The nanobody covered a patch of strands and neighbouring loops on a DUF1330 domain-containing protein from Pseudomonadota. This surface mixed acidic and basic side chains with hydrophobic loop residues and backbone groups available for hydrogen bonding.

Target sequence: MSGYFIVRCEYFDEEEYRAYAKLAADAVKTFNGNFLVTGKGAQNQQESGCLPKTVVVKFNSYQDALSCYQSDLYKKALNFIEKSSDRDFVIVEGLD

Starting nanobody sequence: QVQLQESGGGLVQPGGSLRLSCAASGSVFRSSAVGWYRQAPGKQREPVAISRLVRGPVYAEPVKGRFTISRDNAQNKVYLQMNSLKPEDTAVYYCWLYDRPTGEDSWGQGTQVTVSS

Here is the predicted structure of the unmutated complex.
Amino acid sequence: MSGYFIVRCEYFDEEEYRAYAKLAADAVKTFNGNFLVTGKGAQNQQESGCLPKTVVVKFNSYQDALSCYQSDLYKKALNFIEKSSDRDFVIVEGLD
Amino acid sequence: QVQLQESGGGLVQPGGSLRLSCAASGSVFRSSAVGWYRQAPGKQREPVAISRLVRGPVYAEPVKGRFTISRDNAQNKVYLQMNSLKPEDTAVYYCWLYDRPTGEDSWGQGTQVTVSS
């Protein structure tokens, strides 16, 4: 069964975000993840919710998604945004 | 542009306490990350404590366990309770708000905190 990162987020520091994004993208590539939504497109809030950016990444399996997030490279990426981000990050199993 | 007004700074002895308050004008406060930065003489402005909307508050390492941020959304205020103050905490403290519509920082005028015998 596929796995997904579903992330609602906001970043307060552009330099820290760029450092995070570089390493995060490398981790996603290492675990064969595919970005489906990057936050560069339109987003229209229809109901309640407070975070302005959405990222969706698909992995071949739920375990691949978990392993990517838990990897040393992803943990290193997370350190860059520890004090400059607000996020609701969930890893879920898909239907395919 | 939101306006921010700090109060509560002053002179205090080492080990003492102060409570900073910041009043925000405008409607964006409840939808914004807000907090406190500080700037010591000759140093860059650095984050102290940030109240976030989804995740809990985050603190700079030197102040963890001693400082507590809180917010009052009904009155559009953010507070910084500063306990066990040290001379190293001496700085101008600035209220900060991340203005989501513009992606820009909003700053108060600053309030001086001096920790000295």
């Amino acid at each position: 069964m596929s796995g997904y990162f579903i992330v609602r987020c906001e970043y307060f520091d552009e330099e820290e975000y760029r450092a995070y994004a570089k390493l995060a993208a490398d981790a996603v590539k290492t675990f064969n993840g595919n970005f489906l939504v990057t936050g560069k497109g339109a987003q229209n809030q229809q109901e309640s919710g407070c975070l302005p950016k959405t990222v969706v990444v698909k992995f071949n399996s739920y375990q691949d998604a978990l392993s990517c997030y838990q990897s040393d490279l992803y943990k290193k990426a997370l350190n860059f945004i520890e004090k400059s981000s607000d996020r609701d990050f969930v890893i879920v199993e898909g239907l395919d | 542009q939101v306006q921010l007004q700090e109060s509560g700074g002053g002179l205090v002895q080492p080990g003492g306490s102060l409570r900073l308050s910041c009043a925000a004008s405008g409607s964006v406060f409840r939808s914004s990350a807000v907090g406190w930065y500080r700037q010591a003489p000759g140093k860059q402005r650095e984050p102290v404590a940030i109240s976030r909307l989804v995740r809990g508050p985050v603190y700079a390492e030197p102040v963890k366990g001693r400082f507590t941020i809180s917010r009052d959304n009904a009155q559009n205020k953010v507070y910084l309770q500063m306990n066990s103050l040290k001379p190293e905490d001496t700085a101008v403290y600035y209220c900060w708000l991340y203005d989501r519509p513009t992606g820009e920082d909003s700053w108060g005028q600053g309030t001086q905190v001096t920790v000295s015998s």

All structures and binding effects here were computed, with nothing measured in the lab. Each step mutated the best design so far, called the template. Residues are numbered sequentially along each chain, without an antibody numbering scheme.

## Step 1: Arg100→Val

Arg100→Val in CDR3 was predicted to diminish binding sharply. The arginine had formed a salt bridge with target Glu10, hydrogen-bonded to the backbone of target Cys50 and rested against target Pro52. The variant could not be placed reliably, perhaps because valine was too short to reach these partners.

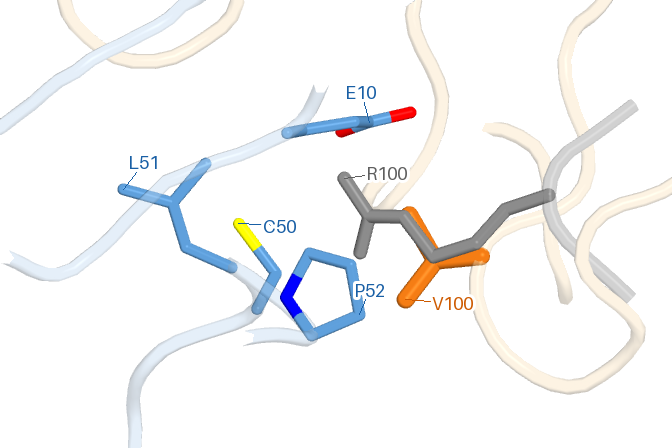
Arg100→Val, with the old side chain in gray, the new one in orange and target Glu10, Cys50, Leu51 and Pro52 in blue. The close-ups each come from a single predicted structure, whose polar contacts are dashed; a bond that most other predictions lack is treated as absent in the text.

## Step 2: Arg52→Ser and Leu53→Asn

With Arg52→Ser and Leu53→Asn in CDR2, the nanobody was expected to be a much weaker binder. Arg52 had hydrogen-bonded to the backbone of target Ser85 and touched target Asp86, while Leu53 lay against target Cys50. No dependable pose emerged, and the two effects could not be separated.

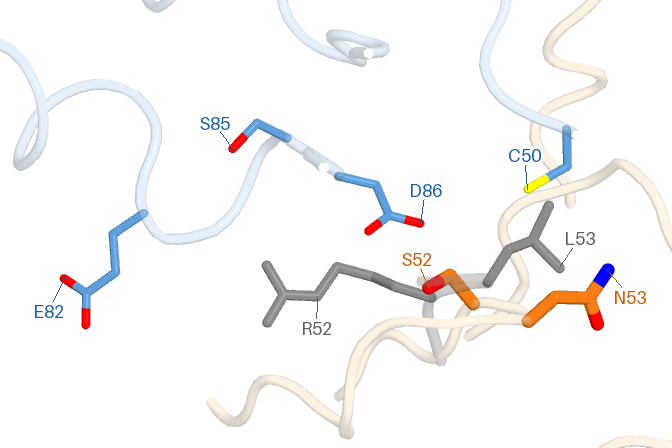
Arg52→Ser and Leu53→Asn, overlaid on the template's pose near target Cys50, Ser85 and Asp86.

## Step 3: Val54→Asn and Val58→Tyr

After Val54→Asn and Val58→Tyr, the modelled interface deteriorated. Asn54 kept its backbone hydrogen bond to target Asp86 and added a bond to the backbone of target Arg87, but lost valine's packing against Asp86. Tyr58 reached target Glu82 as well as Lys83. The lost packing may have outweighed these additions, though neither mutation was tested alone.

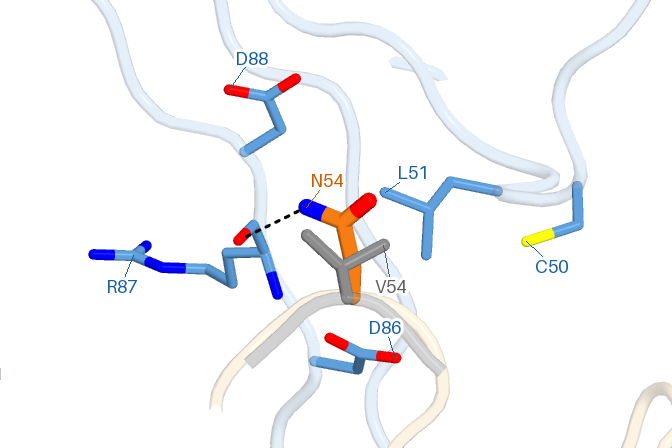
Val54→Asn beside target Leu51, Asp86 and Arg87.

## Step 4: Arg52→Tyr

On its own, Arg52→Tyr was predicted to diminish binding. Tyrosine lay against target Phe12, Ser85 and Asp86, and hydrogen-bonded to the target backbone at Lys83 instead of Ser85. The contacts did not clearly explain the decline, although a positive charge may have suited the acidic Asp86 better.

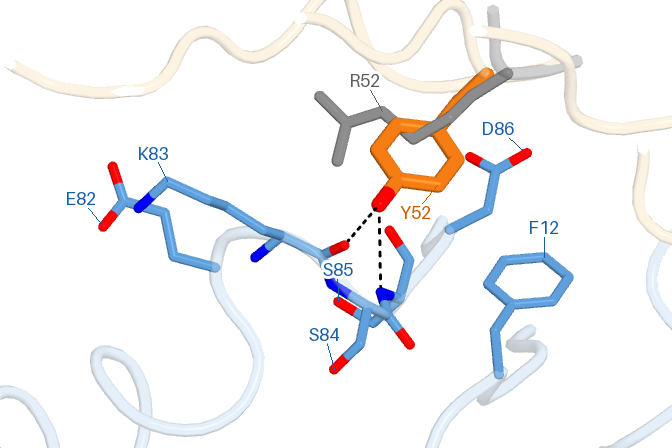
Arg52→Tyr among target Phe12, Lys83, Ser85 and Asp86.

## Step 5: Trp96→Phe and Tyr98→Ile

The CDR3 pair Trp96→Phe and Tyr98→Ile made the modelled interface deteriorate severely. Both original rings had leaned on target Phe12, and Tyr98 also met target Glu10. The smaller replacements may have covered Phe12 poorly, but there was no trustworthy structure to confirm this.

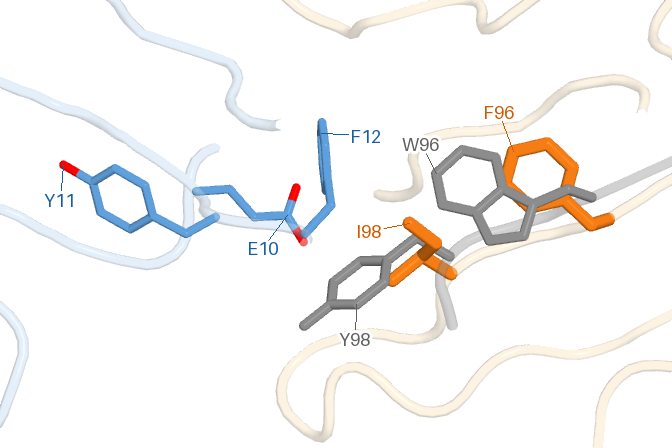
Trp96→Phe and Tyr98→Ile near target Glu10, Tyr11 and Phe12.

## Step 6: Ile50→Phe

Ile50→Phe was expected to give a far weaker binder. This CDR2 isoleucine had only grazed target Lys83, yet the variant had no well-defined position on the target. So faint a contact did not account for the loss.

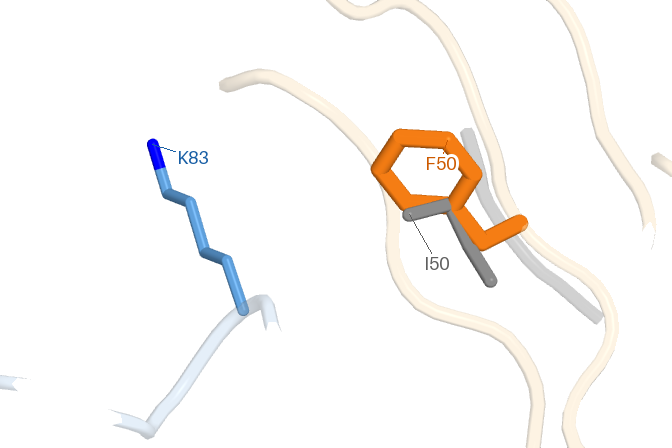
Ile50→Phe next to target Lys83.

## Step 7: Ile50→Tyr and Tyr98→Pro

Together, Ile50→Tyr and Tyr98→Pro were predicted to diminish binding. Tyr50 reached target Phe12 and hydrogen-bonded to the backbone of target Lys83. However, position 98 lost target Glu10, and the binder's Trp96 came away from Phe12. The CDR3 losses plausibly outweighed the CDR2 gains, and the starting design remained the template.

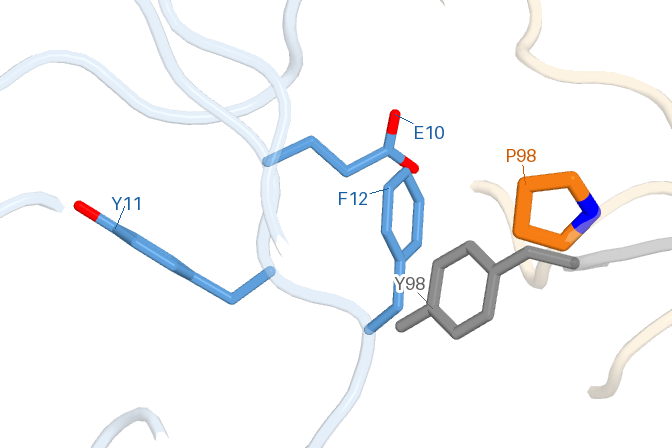
Tyr98→Pro facing target Glu10, Tyr11 and Phe12.

## Step 8: Tyr59→Trp and Arg100→Tyr

With Tyr59→Trp and Arg100→Tyr, the modelled interface improved, and both mutations entered the template. Position 100 gave up its salt bridge to target Glu10, but the new ring settled among target Phe12, Cys50, Leu51 and Asp86, with a hydrogen bond to Asp86. Tyrosine seemed suited to this partly hydrophobic, partly polar spot.

Position 59, which had only brushed target Lys83, now bonded to it through its own backbone, so either mutation could have contributed. Nearby, the binder's Arg55 came close to the similarly charged target Arg87.

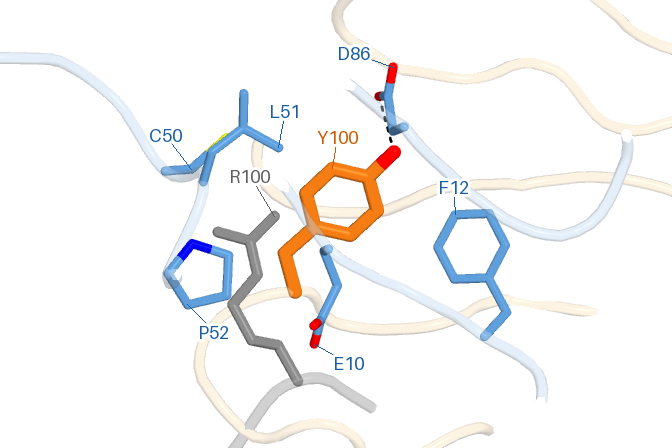
Arg100→Tyr among target Glu10, Phe12, Cys50, Leu51 and Asp86.

## Step 9: Arg55→Tyr

Arg55→Tyr was predicted to diminish binding greatly. Arg55 had made a backbone hydrogen bond to target Asp86 and lain against both it and target Arg87. Although tyrosine removed the like charge, no convincing pose was found, suggesting that a bulky, rigid ring fitted poorly here.

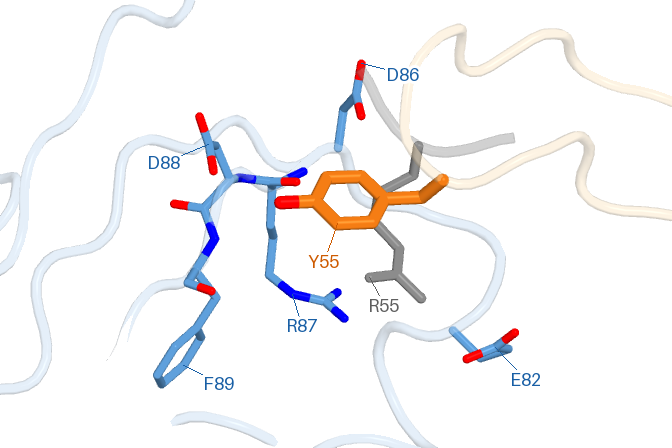
Arg55→Tyr, overlaid on the template's pose near target Asp86, Arg87 and Asp88.

## Step 10: Leu53→Ala and Tyr100→Phe

The variant carrying Leu53→Ala and Tyr100→Phe was expected to be a weaker binder. Ala53 kept its backbone hydrogen bond to target Asp86. Phe100 still packed broadly but, lacking a hydroxyl, lost its own bond to Asp86. Either that loss or the trimmed leucine could have been responsible.

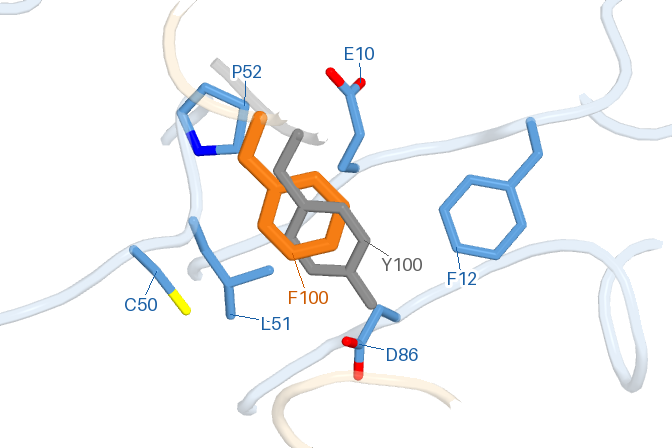
Tyr100→Phe with target Glu10, Phe12, Leu51, Pro52 and Asp86.

## Step 11: Ser31→Ile

Following Ser31→Ile in CDR1, the modelled interface deteriorated drastically. Serine had made only glancing contact with target Cys50, and the variant's placement was uncertain. A larger, branched side chain may have disturbed the loop, but the contacts offered no explanation.

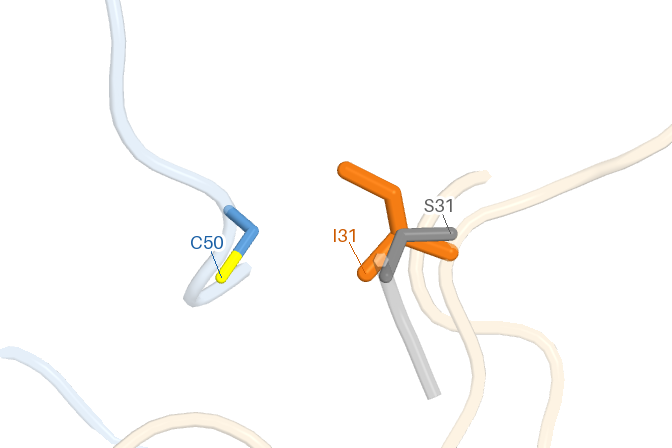
Ser31→Ile beside target Cys50.

## Step 12: Tyr98→Arg

Tyr98→Arg was predicted to boost binding and was carried forward. Like tyrosine, arginine rested on target Phe12 and hydrogen-bonded to the backbone of target Tyr11, but it turned a hydrogen bond with target Glu10 into a salt bridge. The binder's Tyr100 also gained contact with Glu10. The benefit probably came from adding a complementary charge while preserving the packing.

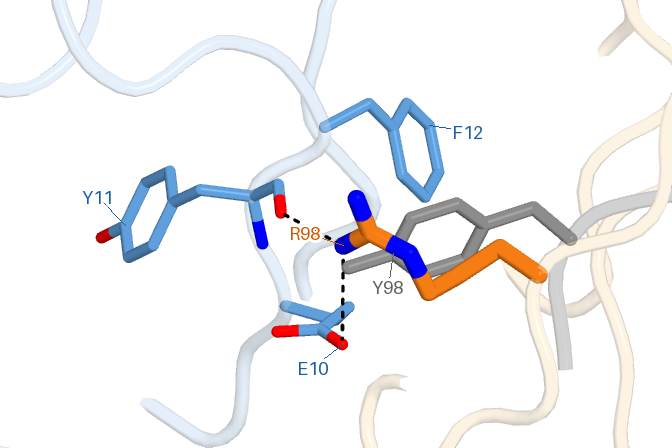
Tyr98→Arg facing target Glu10, Tyr11 and Phe12.

## Step 13: Val54→Ala

Val54→Ala was expected to produce a much weaker binder. Valine had nestled against target Leu51, Asp86 and Asp88 while its backbone bonded to Asp86. With alanine there was no reliable pose, which suggested that valine's two methyl groups helped seat this stretch of CDR2.

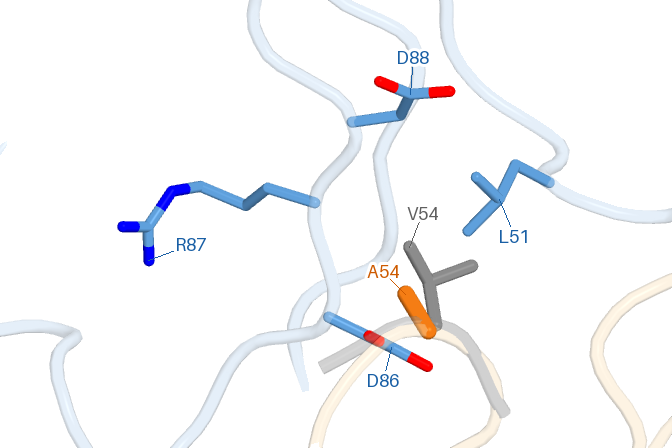
Val54→Ala, overlaid on the template's pose near target Leu51, Asp86 and Asp88.

## Step 14: Arg52→His and Gly103→Tyr

Combining Arg52→His with Gly103→Tyr was predicted to diminish binding steeply. Arg52 had touched target Phe12 and Asp86 and bonded to the target backbone at Glu82 and Ser85, whereas Gly103 scarcely met target Glu10. The complex could not be modelled with confidence, and either histidine's shorter reach or tyrosine's bulk might have been the cause.

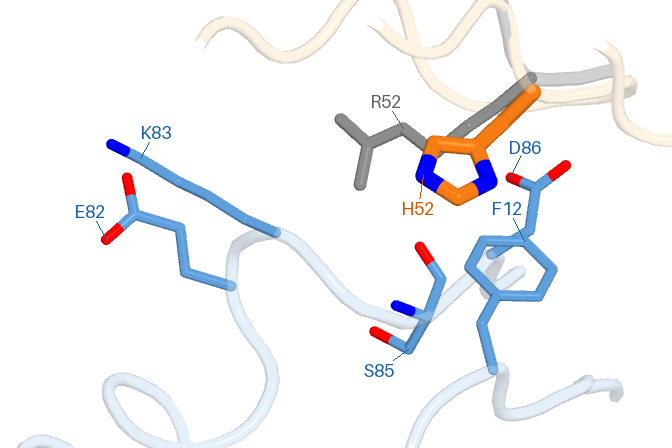
Arg52→His, overlaid on the template's pose near target Phe12, Glu82, Ser85 and Asp86.

## Step 15: Tyr100→Met

Tyr100→Met left predicted binding about the same, so the template kept tyrosine. Methionine still touched target Glu10, Phe12, Cys50 and Asp86, but lost target Leu51 and Pro52 and the hydrogen bond to Asp86. That bond was apparently dispensable when a long, flexible side chain filled the space.

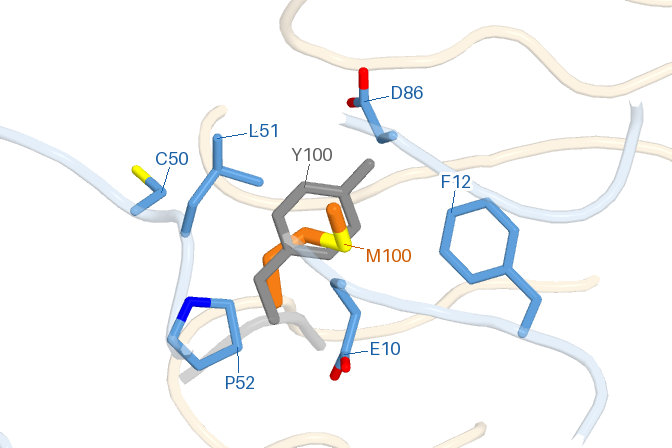
Tyr100→Met among target Glu10, Phe12, Cys50 and Asp86.

## Step 16: Trp59→Tyr and Tyr100→Met

With Trp59→Tyr and Tyr100→Met, the modelled interface held roughly steady, and the template was unchanged. Methionine packed as before, and Tyr59 kept the backbone hydrogen bond to target Lys83. Either ring seemed to serve at position 59, hinting that step 8 had owed more to position 100.

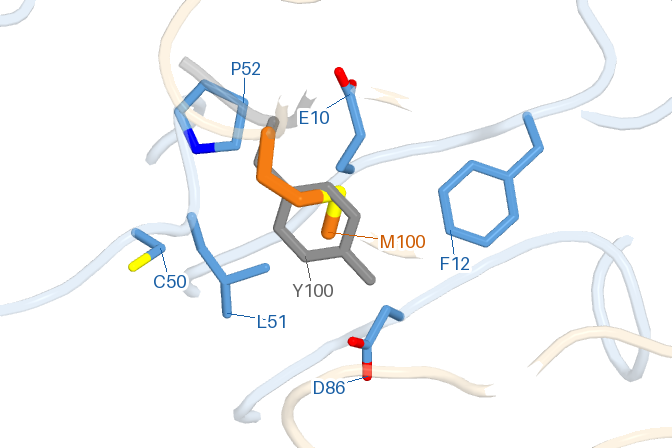
Tyr100→Met in the double mutant, with target Glu10, Phe12, Cys50 and Asp86.

## Step 17: Ala33→Tyr and Leu53→Asp

Ala33→Tyr with Leu53→Asp was expected to make a far weaker binder. Ala33 had sat against target Phe12, and the Leu53 backbone had bonded to target Asp86. Tyrosine may have crowded Phe12, or aspartate may have repelled Asp86, but without a credible pose both ideas remained conjecture.

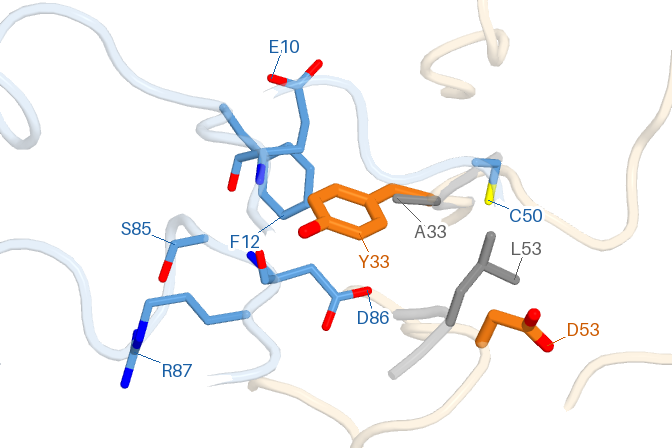
Ala33→Tyr and Leu53→Asp, overlaid on the template's pose near target Phe12, Cys50 and Asp86.

## Step 18: Arg55→Ser

Arg55→Ser was predicted to boost binding and joined the template. Serine kept the backbone hydrogen bond to target Asp86, added a side-chain bond to it and removed the positive charge beside target Arg87. A few contacts elsewhere were lost. Since tyrosine had also removed that charge, serine's small size and hydrogen bond probably mattered too.

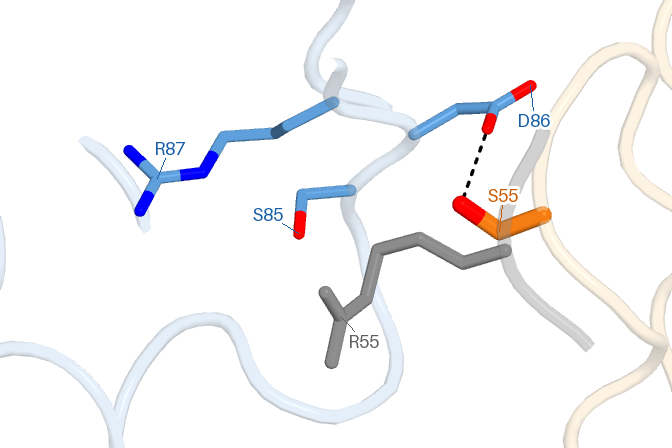
Arg55→Ser beside target Ser85, Asp86 and Arg87.

## What the target wanted

The best design carried Arg55→Ser, Tyr59→Trp, Tyr98→Arg and Arg100→Tyr, and was expected to be a much stronger binder than the starting nanobody, with a confidently modelled interface.

Final sequence: QVQLQESGGGLVQPGGSLRLSCAASGSVFRSSAVGWYRQAPGKQREPVAISRLVSGPVWAEPVKGRFTISRDNAQNKVYLQMNSLKPEDTAVYYCWLRDYPTGEDSWGQGTQVTVSS

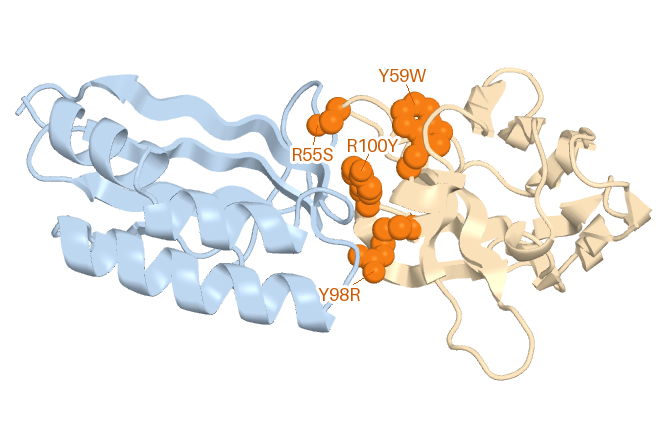
The final complex, with the target in pale blue, the binder in pale orange and side chains that differ from the start as orange spheres.

The predictions favored a binder built around target Phe12 and Asp86. The binder's Ala33, Ile50, Arg52, Trp96, Arg98 and Tyr100 surrounded Phe12, while its backbone at positions 53 to 55 hydrogen-bonded to Asp86. Its Val58, Trp59 and Glu61 held target Lys83, the last through a salt bridge.

The preferred side chains were arginine at 98 to pair with target Glu10, arginine at 52 to reach the target backbone, valine at 54 for close packing and a small, polar serine at 55. Position 100 favored a large, uncharged tyrosine or methionine, and 59 accepted tryptophan or tyrosine.

The predictions argued against alanine at 54, valine at 100, isoleucine at 31 and aromatic rings at 50, 52 or 55. Keeping Leu53 also looked prudent, although it was only ever replaced alongside another mutation.